The site on this target, a uracil-DNA glycosylase-like domain-containing protein from Actinomycetota, poses a problem of mixed charge. Acidic glutamates sit close to basic arginines, and beside them runs a glycine- and leucine-rich stretch with few side chains to grip. A binder has to answer the charges without placing like beside like, and still find a hold on the plain stretch. The binder here is a nanobody, a single antibody domain with three variable loops (CDRs).

Everything below is computed: a structure prediction model's score for the interface, and no laboratory assay, sets each outcome. Whether any of these designs really binds is unknown.

Target sequence, possibly one domain of the protein: MDRERFVRRLASVEIGTTFNFYRDGDGADVRRRRLRAYLEERAGAELLLVGEAAGYRGARVSGIPFTSERQLTGSGPAEATATIVQGTLGELGLEAVCWNVVPTHPGTASSNRRPTRAEVAAGRPFLVEIASGRRIVAVGRLAAEATGAAYLRHPSHGGAAEFRAGLLRFAAGGRL
Starting nanobody: EVQLVESGGGLVQAGGSLRLSCVASGIIDIKNRLAWYRQPPGNERDWVATINVGKARYADSVKGRFTVSRDNAKNTLYLQMNSLEPEDTATYYCWDNKNPIWGQGTLVTVSS

Folding the sequences together gives this model.
Amino acid sequence: MDRERFVRRLASVEIGTTFNFYRDGDGADVRRRRLRAYLEERAGAELLLVGEAAGYRGARVSGIPFTSERQLTGSGPAEATATIVQGTLGELGLEAVCWNVVPTHPGTASSNRRPTRAEVAAGRPFLVEIASGRRIVAVGRLAAEATGAAYLRHPSHGGAAEFRAGLLRFAAGGRL
Amino acid sequence: EVQLVESGGGLVQAGGSLRLSCVASGIIDIKNRLAWYRQPPGNERDWVATINVGKARYADSVKGRFTVSRDNAKNTLYLQMNSLEPEDTATYYCWDNKNPIWGQGTLVTVSS
Repeated sequence: MDRERFVRRLASVEIGTTFNFYRDGDGADVRRRRLRAYLEERAGAELLLVGEAAGYRGARVSGIPFTSERQLTGSGPAEATATIVQGTLGELGLEAVCWNVVPTHPGTASSNRRPTRAEVAAGRPFLVEIASGRRIVAVGRLAAEATGAAYLRHPSHGGAAEFRAGLLRFAAGGRL
Repeated sequence: EVQLVESGGGLVQAGGSLRLSCVASGIIDIKNRLAWYRQPPGNERDWVATINVGKARYADSVKGRFTVSRDNAKNTLYLQMNSLEPEDTATYYCWDNKNPIWGQGTLVTVSS
């Protein structure tokens, strides 16, 4: 993967009415730098966890899927899903790349909405590139539908234990 | 409780070498997936290198100059830094995602 070109393309894309936090808003330069560094760090990861879209307390601010600003800097917004996903990966000793079917943010600075089918389609080229050479597990129903990948219960709304158990079974299967 | 302690930083001229140490204690197993990060003055923490299951990977900016190794008997991770450049000036941290607590780090200053 040419990470520089990938991030440039991502920052140039228009995905429906979603907010492109890699192009716009304060800290866009920081989010692009973070993403390049993240993709470099995770280049050897064999697992890809794919969610639906960036959340307004998570990747919209941090620039990293399933990761909050609070996790990266110690301040700013926290996101319960990001805390559970990163905590579970760490606890299980798993190396993964995290991504979203829609890599931008559908919603406002204080809310999320479901992405449209057109927005999902527009995000697909980036997902295909990230997925190359990796085993995919889909976190939540929209991601599972969009990818055809194995479904993993989203950790929100009491799903944390099921998420952990499912992720462990998936990873163990790959190790056999 | 401090579980990873970094040391070996100091002032060095460009082109010089340093070896950093990260001593693991408590519940941290040096055989875990461990990483080195660095924080340049006024900037965010950047990934430097990872060692996992006997394999090491490096950021492009340090590849060929830095080497990660470990000593299981001493429960210690090392970062050998050669051909140092002023841009390598940073506080260096070791990290275990399984036990995600940042220590104080060790400062490396590379003068021109």

Residues are numbered sequentially along each chain, not by an antibody scheme. In the starting model, binder Arg33 (CDR1) forms salt bridges with target Glu41 and Glu95, and binder Arg57 (CDR2) bridges Glu95 and hydrogen-bonds to the backbone of Glu41. Binder Glu44, in the framework, pairs with target Arg33 and Arg34. In CDR3, binder Asn97 and Lys98 rest against target Gly90, and Lys98 also touches Glu91. This is the first running best.

### Design 1: positions 33, 57 and 58

Q: How does the starting design respond to Arg33→Lys, Arg57→Ala and Tyr58→Trp?

A: The trio is predicted to be strongly harmful, so the running best stays. Arg33 and Arg57 hold target Glu41 and Glu95, while Tyr58 in CDR2 only grazes Glu40. The model finds no reliable arrangement for the new side chains. One likely reason is that alanine can neither carry charge nor hydrogen-bond through its side chain, though the three effects cannot be separated.

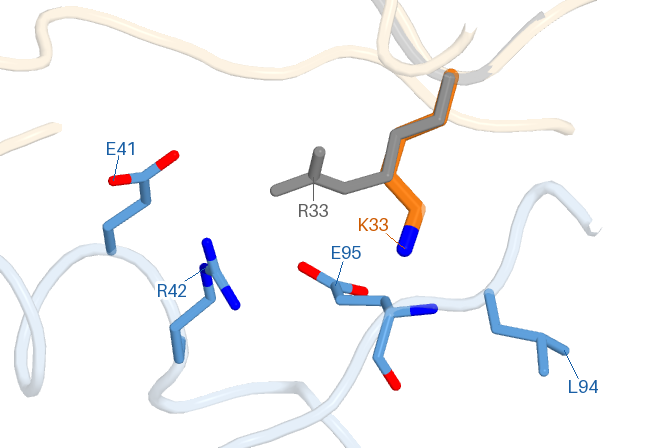
Arg33→Lys laid onto the earlier pose, with the old side chain gray, the new one orange and target Glu41, Arg42, Leu94 and Glu95 blue. Throughout, dashed lines are the polar contacts of just the one model drawn; some don't hold up in repeat predictions, and the text doesn't count them.

### Design 2: positions 50, 57 and 59

Q: What happens with Thr50→Tyr, Arg57→Glu and Ala59→His, all in CDR2?

A: The modelled interface deteriorates badly, and the running best is unchanged. Thr50 has no steady target contact and Ala59 merely skims Glu40, so Arg57 is the main contact at stake. Glutamate there would probably repel target Glu41 and Glu95. The predicted placement is too uncertain to show what the new residues do.

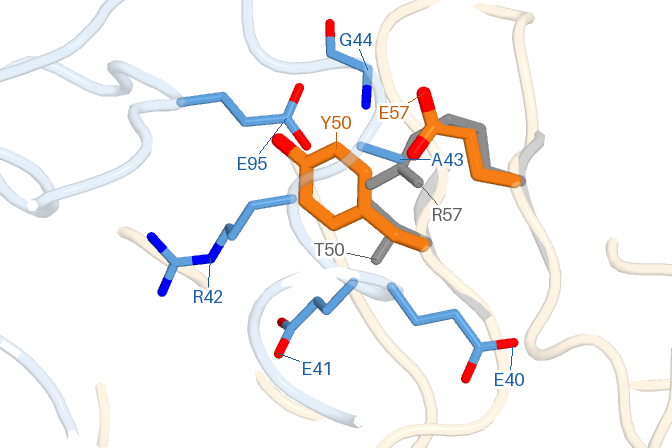
Arg57→Glu and Thr50→Tyr laid onto the earlier pose, near target Glu40, Glu41, Arg42, Ala43, Gly44 and Glu95.

### Design 3: positions 33 and 98

Q: Can the starting design take Arg33→Tyr in CDR1 together with Lys98→Ala in CDR3?

A: By the score it is far inferior, and neither replacement is kept. Arg33 bridges target Glu41 and Glu95; Lys98 lies against Gly90 and Glu91. No dependable pose emerges for the pair. Tyrosine lacks the positive charge that the two glutamates appear to favor, but this design does not reveal how much Lys98→Ala contributes.

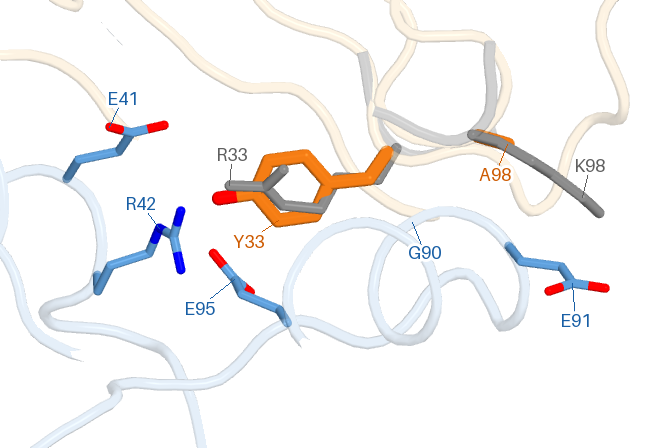
Arg33→Tyr and Lys98→Ala laid onto the earlier pose, near target Glu41, Arg42, Gly90, Glu91 and Glu95.

### Design 4: positions 57, 58 and 98

Q: What do Arg57→His, Tyr58→Leu and Lys98→Arg do together?

A: This is a much poorer predicted binder, and the starting design remains the running best. Arg57 has its salt bridge and backbone hydrogen bond to lose, Tyr58 only a light touch on target Glu40, and Lys98 its contact with Gly90 and Glu91. Histidine is mostly uncharged at neutral pH, so it may be a weak stand-in for Arg57. The new contacts cannot be read with confidence.

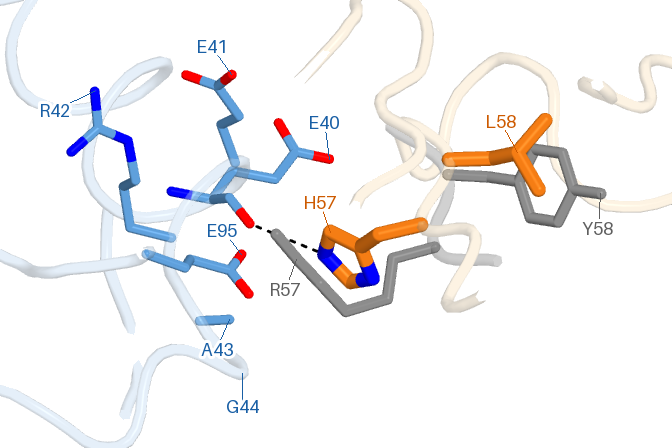
Arg57→His and Tyr58→Leu near target Glu40, Glu41, Arg42, Ala43, Gly44 and Glu95.

### Design 5: positions 32, 97 and 98

Q: How does the interface respond to Asn32→Arg in CDR1 with Asn97→Gln and Lys98→Ala in CDR3?

A: It is predicted to bind more tightly, and all three replacements carry forward into a new running best. Asn32 had no steady contact; Arg32 now brushes target Gly90 and Glu91. Asn97 touched only Gly90, whereas Gln97 hydrogen-bonds to Gln86 and rests against Leu89 and Gly90, perhaps because its side chain is longer. Ala98 keeps the contact with Gly90 and Glu91. Elsewhere, Arg33 gains a backbone-to-backbone hydrogen bond with Gly90, and Asn52 hydrogen-bonds to the backbone of Gly93. Credit belongs to the trio, not to any one member.

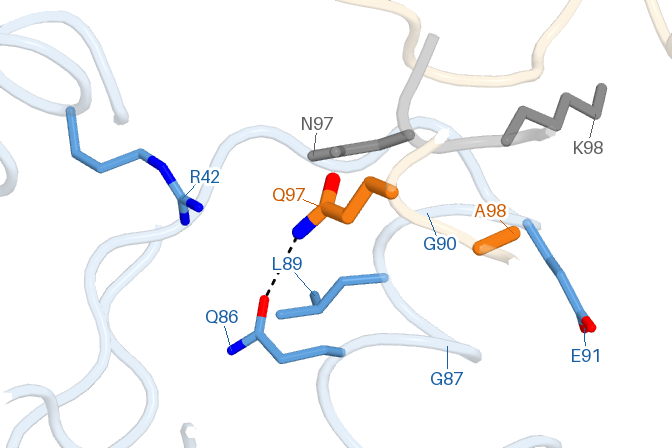
Asn97→Gln and Lys98→Ala near target Arg42, Gln86, Gly87, Leu89, Gly90 and Glu91.

### Design 6: positions 33 and 97

Q: Do Arg33→Trp and Gln97→Glu suit the running best?

A: The pair is predicted to be severely harmful and is dropped. Arg33 supplies a salt bridge to target Glu41 and a backbone hydrogen bond to Gly90, while Gln97 holds Gln86. Tryptophan is large but uncharged, so the salt bridge to Glu41 is probably missed. The model gives no trustworthy view of either new side chain.

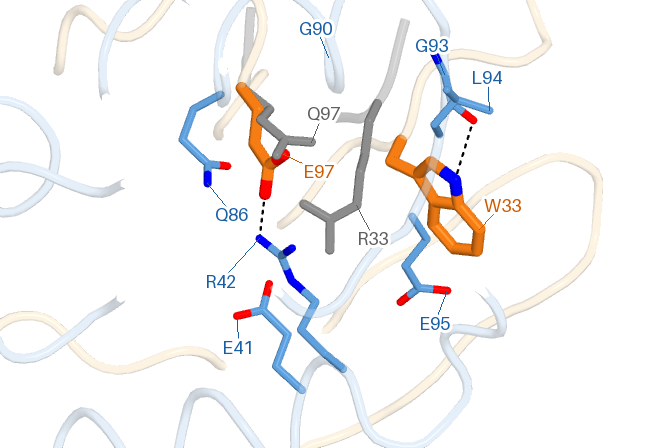
Arg33→Trp and Gln97→Glu near target Glu41, Arg42, Gln86, Gly90, Gly93, Leu94 and Glu95.

### Design 7: positions 31 and 57

Q: What follows from Lys31→Thr in CDR1 and Arg57→Phe in CDR2?

A: The score drops sharply and the running best stands, even though this pose is readable. Lys31 only grazed target residues Gly90 to Gly93; Thr31 hydrogen-bonds to the backbone of Glu91 and, backbone to backbone, with Gly93. Asn52 also gains a hydrogen bond to Glu95. Against that, Arg57 loses its hydrogen bonds to the backbone of Glu40 and Glu41, and Phe57 simply lies against Glu95. Phenylalanine's side chain cannot hydrogen-bond in that way, which may outweigh the gains.

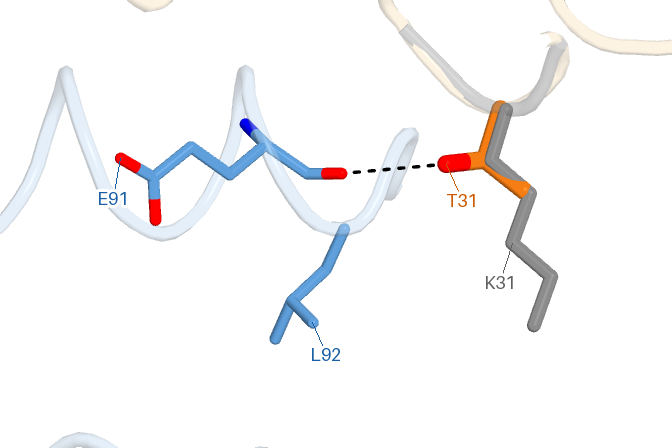
Lys31→Thr near target Glu91 and Leu92.

### Design 8: positions 32, 33 and 57

Q: Can Arg32→Glu, Arg33→Phe and Arg57→Trp replace three arginines at once?

A: This design is far inferior by the score, and none of the three is retained. In the running best, Arg32 skims target Gly90 and Glu91, Arg33 pairs with Glu41, and Arg57 hydrogen-bonds to the backbone of Glu40 and Glu41. The likely cost is the loss of positive charge beside a glutamate-rich surface. No settled pose exists to test that idea.

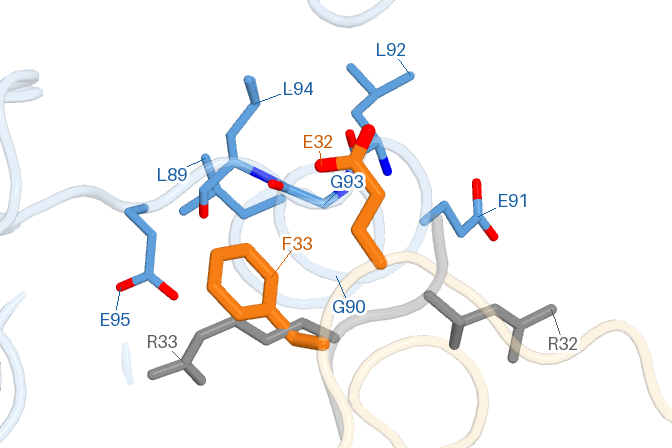
Arg33→Phe and Arg32→Glu laid onto the earlier pose, near target Leu89, Gly90, Glu91, Leu92, Gly93, Leu94 and Glu95.

### Design 9: positions 33, 52 and 57

Q: How do Arg33→Val, Asn52→Ile and Arg57→Tyr fare?

A: They are predicted to weaken binding greatly, leaving the running best in place. Besides the two arginines' contacts with the glutamates, this design gives up Asn52, which touches target Gly93 and hydrogen-bonds to its backbone. Valine and isoleucine have no polar side-chain groups to replace such bonds, a plausible part of the loss. Where the new residues would sit remains unclear.

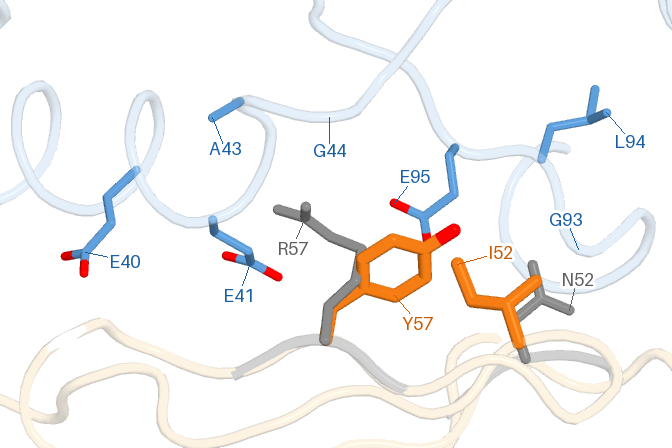
Arg57→Tyr and Asn52→Ile laid onto the earlier pose, near target Glu40, Glu41, Ala43, Gly44, Gly93, Leu94 and Glu95.

### Design 10: positions 50, 52 and 98

Q: What do Thr50→Asp, Asn52→Asp and Ala98→Gly do?

A: The modelled interface becomes much worse, and all three are set aside. Thr50 lightly meets target Glu41, Asn52 bonds to the Gly93 backbone, and Ala98 rests on Gly90 and Glu91. Two added negative charges near target glutamates probably cause repulsion. The uncertain pose cannot show whether glycine at 98 matters too.

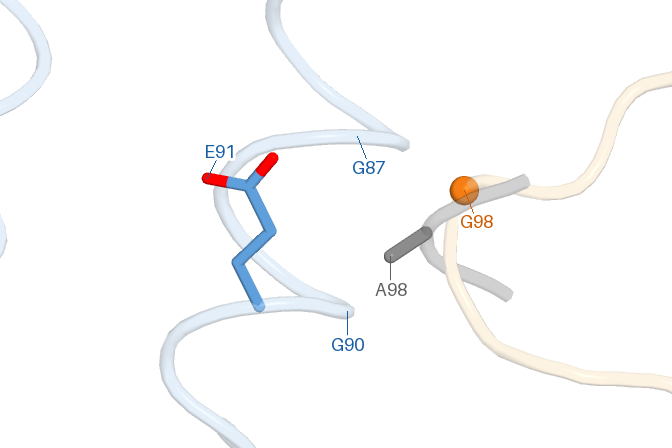
Ala98→Gly laid onto the earlier pose, near target Gly87, Gly90 and Glu91.

### Design 11: positions 50, 97 and 100

Q: Does the running best accept Thr50→Gln, Gln97→Asn and Pro100→His?

A: It becomes a far poorer predicted binder, so nothing changes in the running best. Gln97 hydrogen-bonds to target Gln86, Pro100 in CDR3 sits against Gln71, and Thr50 makes only slight contact with Glu41. Asparagine is shorter than glutamine and may not reach Gln86. With three replacements and no clear pose, that remains a partial explanation.

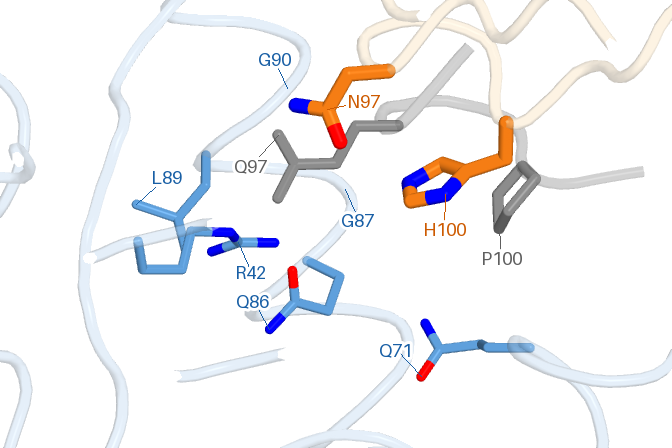
Gln97→Asn and Pro100→His near target Arg42, Gln71, Gln86, Gly87, Leu89 and Gly90.

### Design 12: positions 33, 50 and 57

Q: What is the effect of Arg33→Tyr, Thr50→Pro and Arg57→Gly?

A: The combination is predicted to be very harmful and goes no further. It removes both arginines that address the target's glutamates, along with Thr50's faint contact with Glu41. Neither tyrosine nor glycine brings a positive charge, the probable weakness here. The model commits to no clear placement.

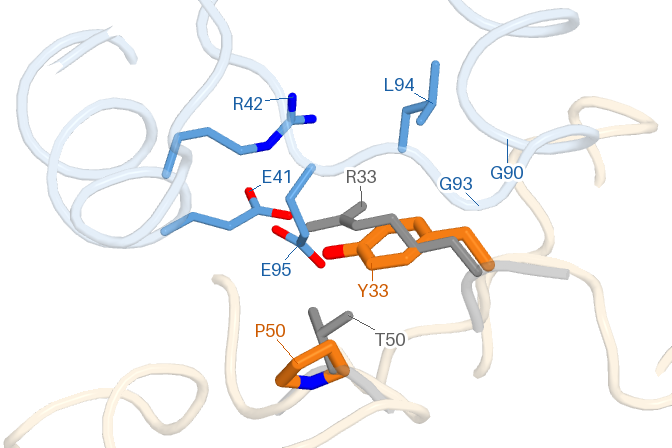
Arg33→Tyr and Thr50→Pro laid onto the earlier pose, near target Glu41, Arg42, Gly90, Gly93, Leu94 and Glu95.

### Design 13: positions 52 and 53

Q: How do the neighboring CDR2 replacements Asn52→Ser and Val53→Arg perform?

A: The pair is superior by the score, and both join the running best. Ser52 gives up Asn52's hydrogen bond to the Gly93 backbone and only brushes target Gly93 and Glu95. Val53 had no steady contact, but Arg53 hydrogen-bonds to the backbone of Leu92 and Gly93, which valine's nonpolar side chain cannot do. That gain seems to outweigh real losses: Trp47 leaves Glu40, and Asp60 loses its salt bridge with Arg3 and its own backbone's hydrogen bond to Glu40.

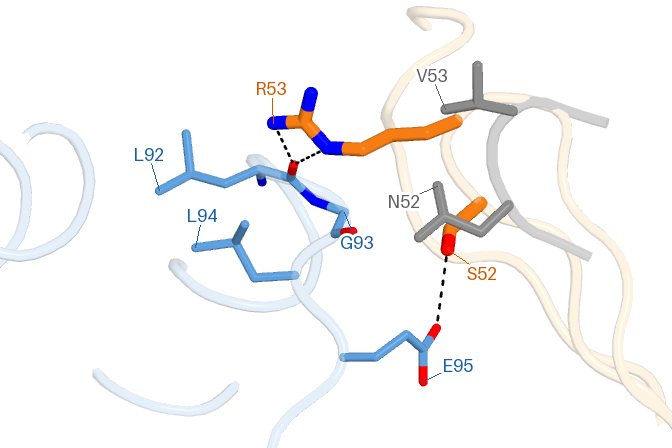
Asn52→Ser and Val53→Arg near target Leu92, Gly93, Leu94 and Glu95.

### Design 14: positions 32 and 53

Q: What happens with Arg32→His and a return to valine, Arg53→Val?

A: Predicted binding is much weaker, and Arg32 and Arg53 both stay. His32 does settle against target Glu91, Thr50 gains a hydrogen bond to Glu41, and Lys55 gains a salt bridge with Glu95. But Val53 only skims Gly93, Arg33 loses its bridge to Glu95, and Arg57 loses its bond to the Glu41 backbone. Valine's inability to hydrogen-bond through its side chain probably contributes.

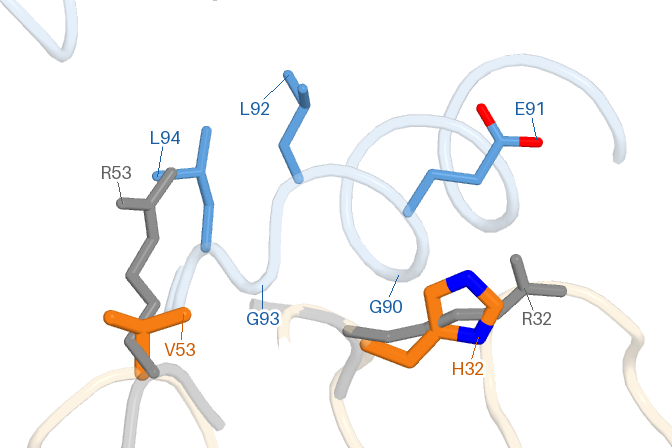
Arg53→Val and Arg32→His near target Gly90, Glu91, Leu92, Gly93 and Leu94.

### Design 15: positions 33 and 100

Q: Can Arg33→Tyr work alongside Pro100→Asn?

A: The score says no, by a large margin, and the running best holds. This pose is clear enough to read. Tyr33 hydrogen-bonds to target Glu41 and Arg42 and still lies against Glu95, but without a positive charge it cannot keep Arg33's salt bridges. Asn100 still touches Gln71, yet Trp102 loses its hydrogen bonds to the backbone of Gln71 and Leu72. Either replacement could share the blame.

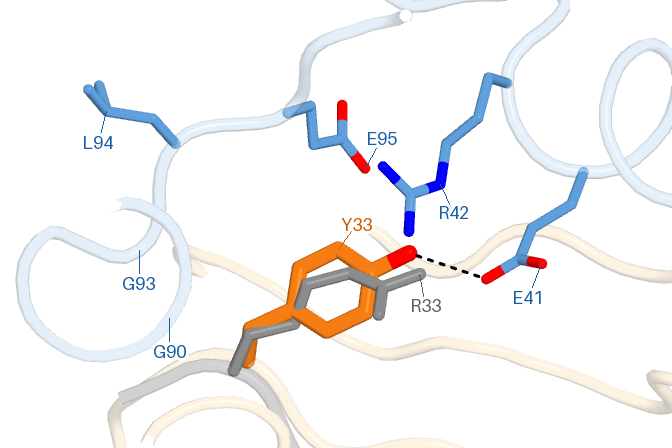
Arg33→Tyr near target Glu41, Arg42, Gly90, Gly93, Leu94 and Glu95.

### Design 16: positions 53 and 95

Q: Is Arg53→Lys tolerated together with Trp95→Ser in CDR3?

A: The design is predicted to be greatly harmful, and neither replacement is adopted. Lys53 keeps the charge but only grazes target Gly93, perhaps because lysine has fewer hydrogen-bonding groups than arginine. Trp95 made slight contact with Gln71; Ser95 makes none that lasts. Arg33 also loses its salt bridge to Glu41 and its backbone bond with Gly90, while Trp47 and Asp60 regain their earlier contacts.

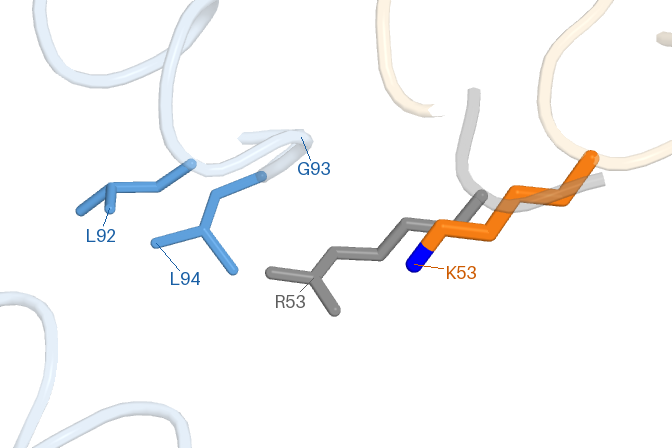
Arg53→Lys near target Leu92, Gly93 and Leu94.

### Design 17: positions 33, 52 and 100

Q: What do Arg33→Pro, Ser52→Glu and Pro100→Leu do to the running best?

A: They make it a far weaker predicted binder, and all three are rejected. Arg33 bridges target Glu41 and Glu95, Ser52 brushes Gly93 and Glu95, and Pro100 rests on Gln71. Glutamate at 52 would likely repel nearby Glu95. No firm pose is available to divide the damage among the three.

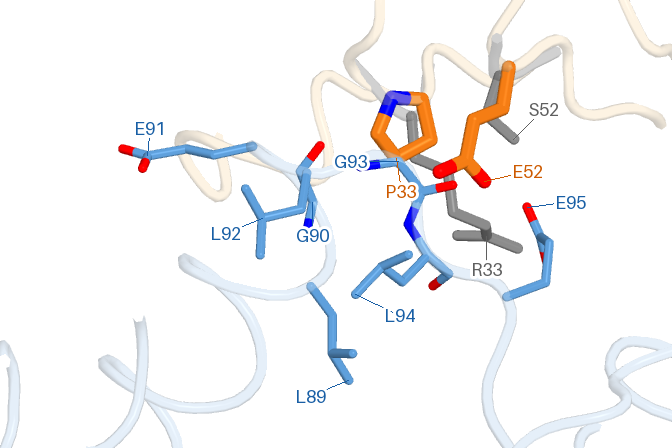
Arg33→Pro and Ser52→Glu laid onto the earlier pose, near target Leu89, Gly90, Glu91, Leu92, Gly93, Leu94 and Glu95.

### The overall best

The best design is the one reached at Design 13. It carries Asn32→Arg, Asn52→Ser, Val53→Arg, Asn97→Gln and Lys98→Ala, and is predicted to be far better than the start.

Final nanobody: EVQLVESGGGLVQAGGSLRLSCVASGIIDIKRRLAWYRQPPGNERDWVATISRGKARYADSVKGRFTVSRDNAKNTLYLQMNSLEPEDTATYYCWDQANPIWGQGTLVTVSS

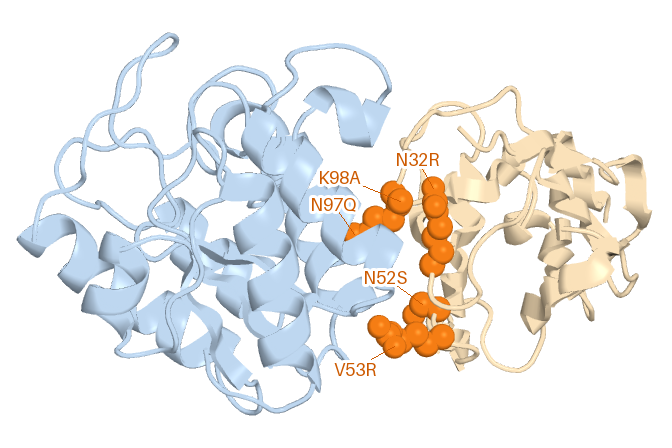
The whole final complex, with the target pale blue, the binder pale orange and the replaced side chains shown as orange spheres.

### What this target wants from a binder

The predictions favor arginine at binder positions 33 and 57, facing target Glu41 and Glu95. Every design that replaces either one scores far worse, whether the newcomer is aromatic, small or, at 33, lysine. Each of those designs carries other replacements too, so the size of each arginine's role is unsettled.

They also favor arginine at 53, where its side chain can hydrogen-bond to the backbone of Leu92 and Gly93; valine and lysine both appear in much poorer designs. At 97, a neutral side chain with glutamine's length suits Gln86 and the neighboring Leu89 and Gly90. Small alanine at 98 fits beside Gly90 and Glu91, at least in company with Arg32 and Gln97. Pro100 and Trp102 cover Gln71 and Leu72, and no tested replacement of Pro100 helps.

What to avoid is new negative charge near the target's glutamates: every design adding an acid at 32, 50, 52, 57 or 97 fares far worse, though never with that change alone. Acid is not wrong everywhere, since binder Glu44 pairs with target Arg34. The predictions favor matching charge locally, then using side chains that hydrogen-bond to hold the plain glycine-rich stretch.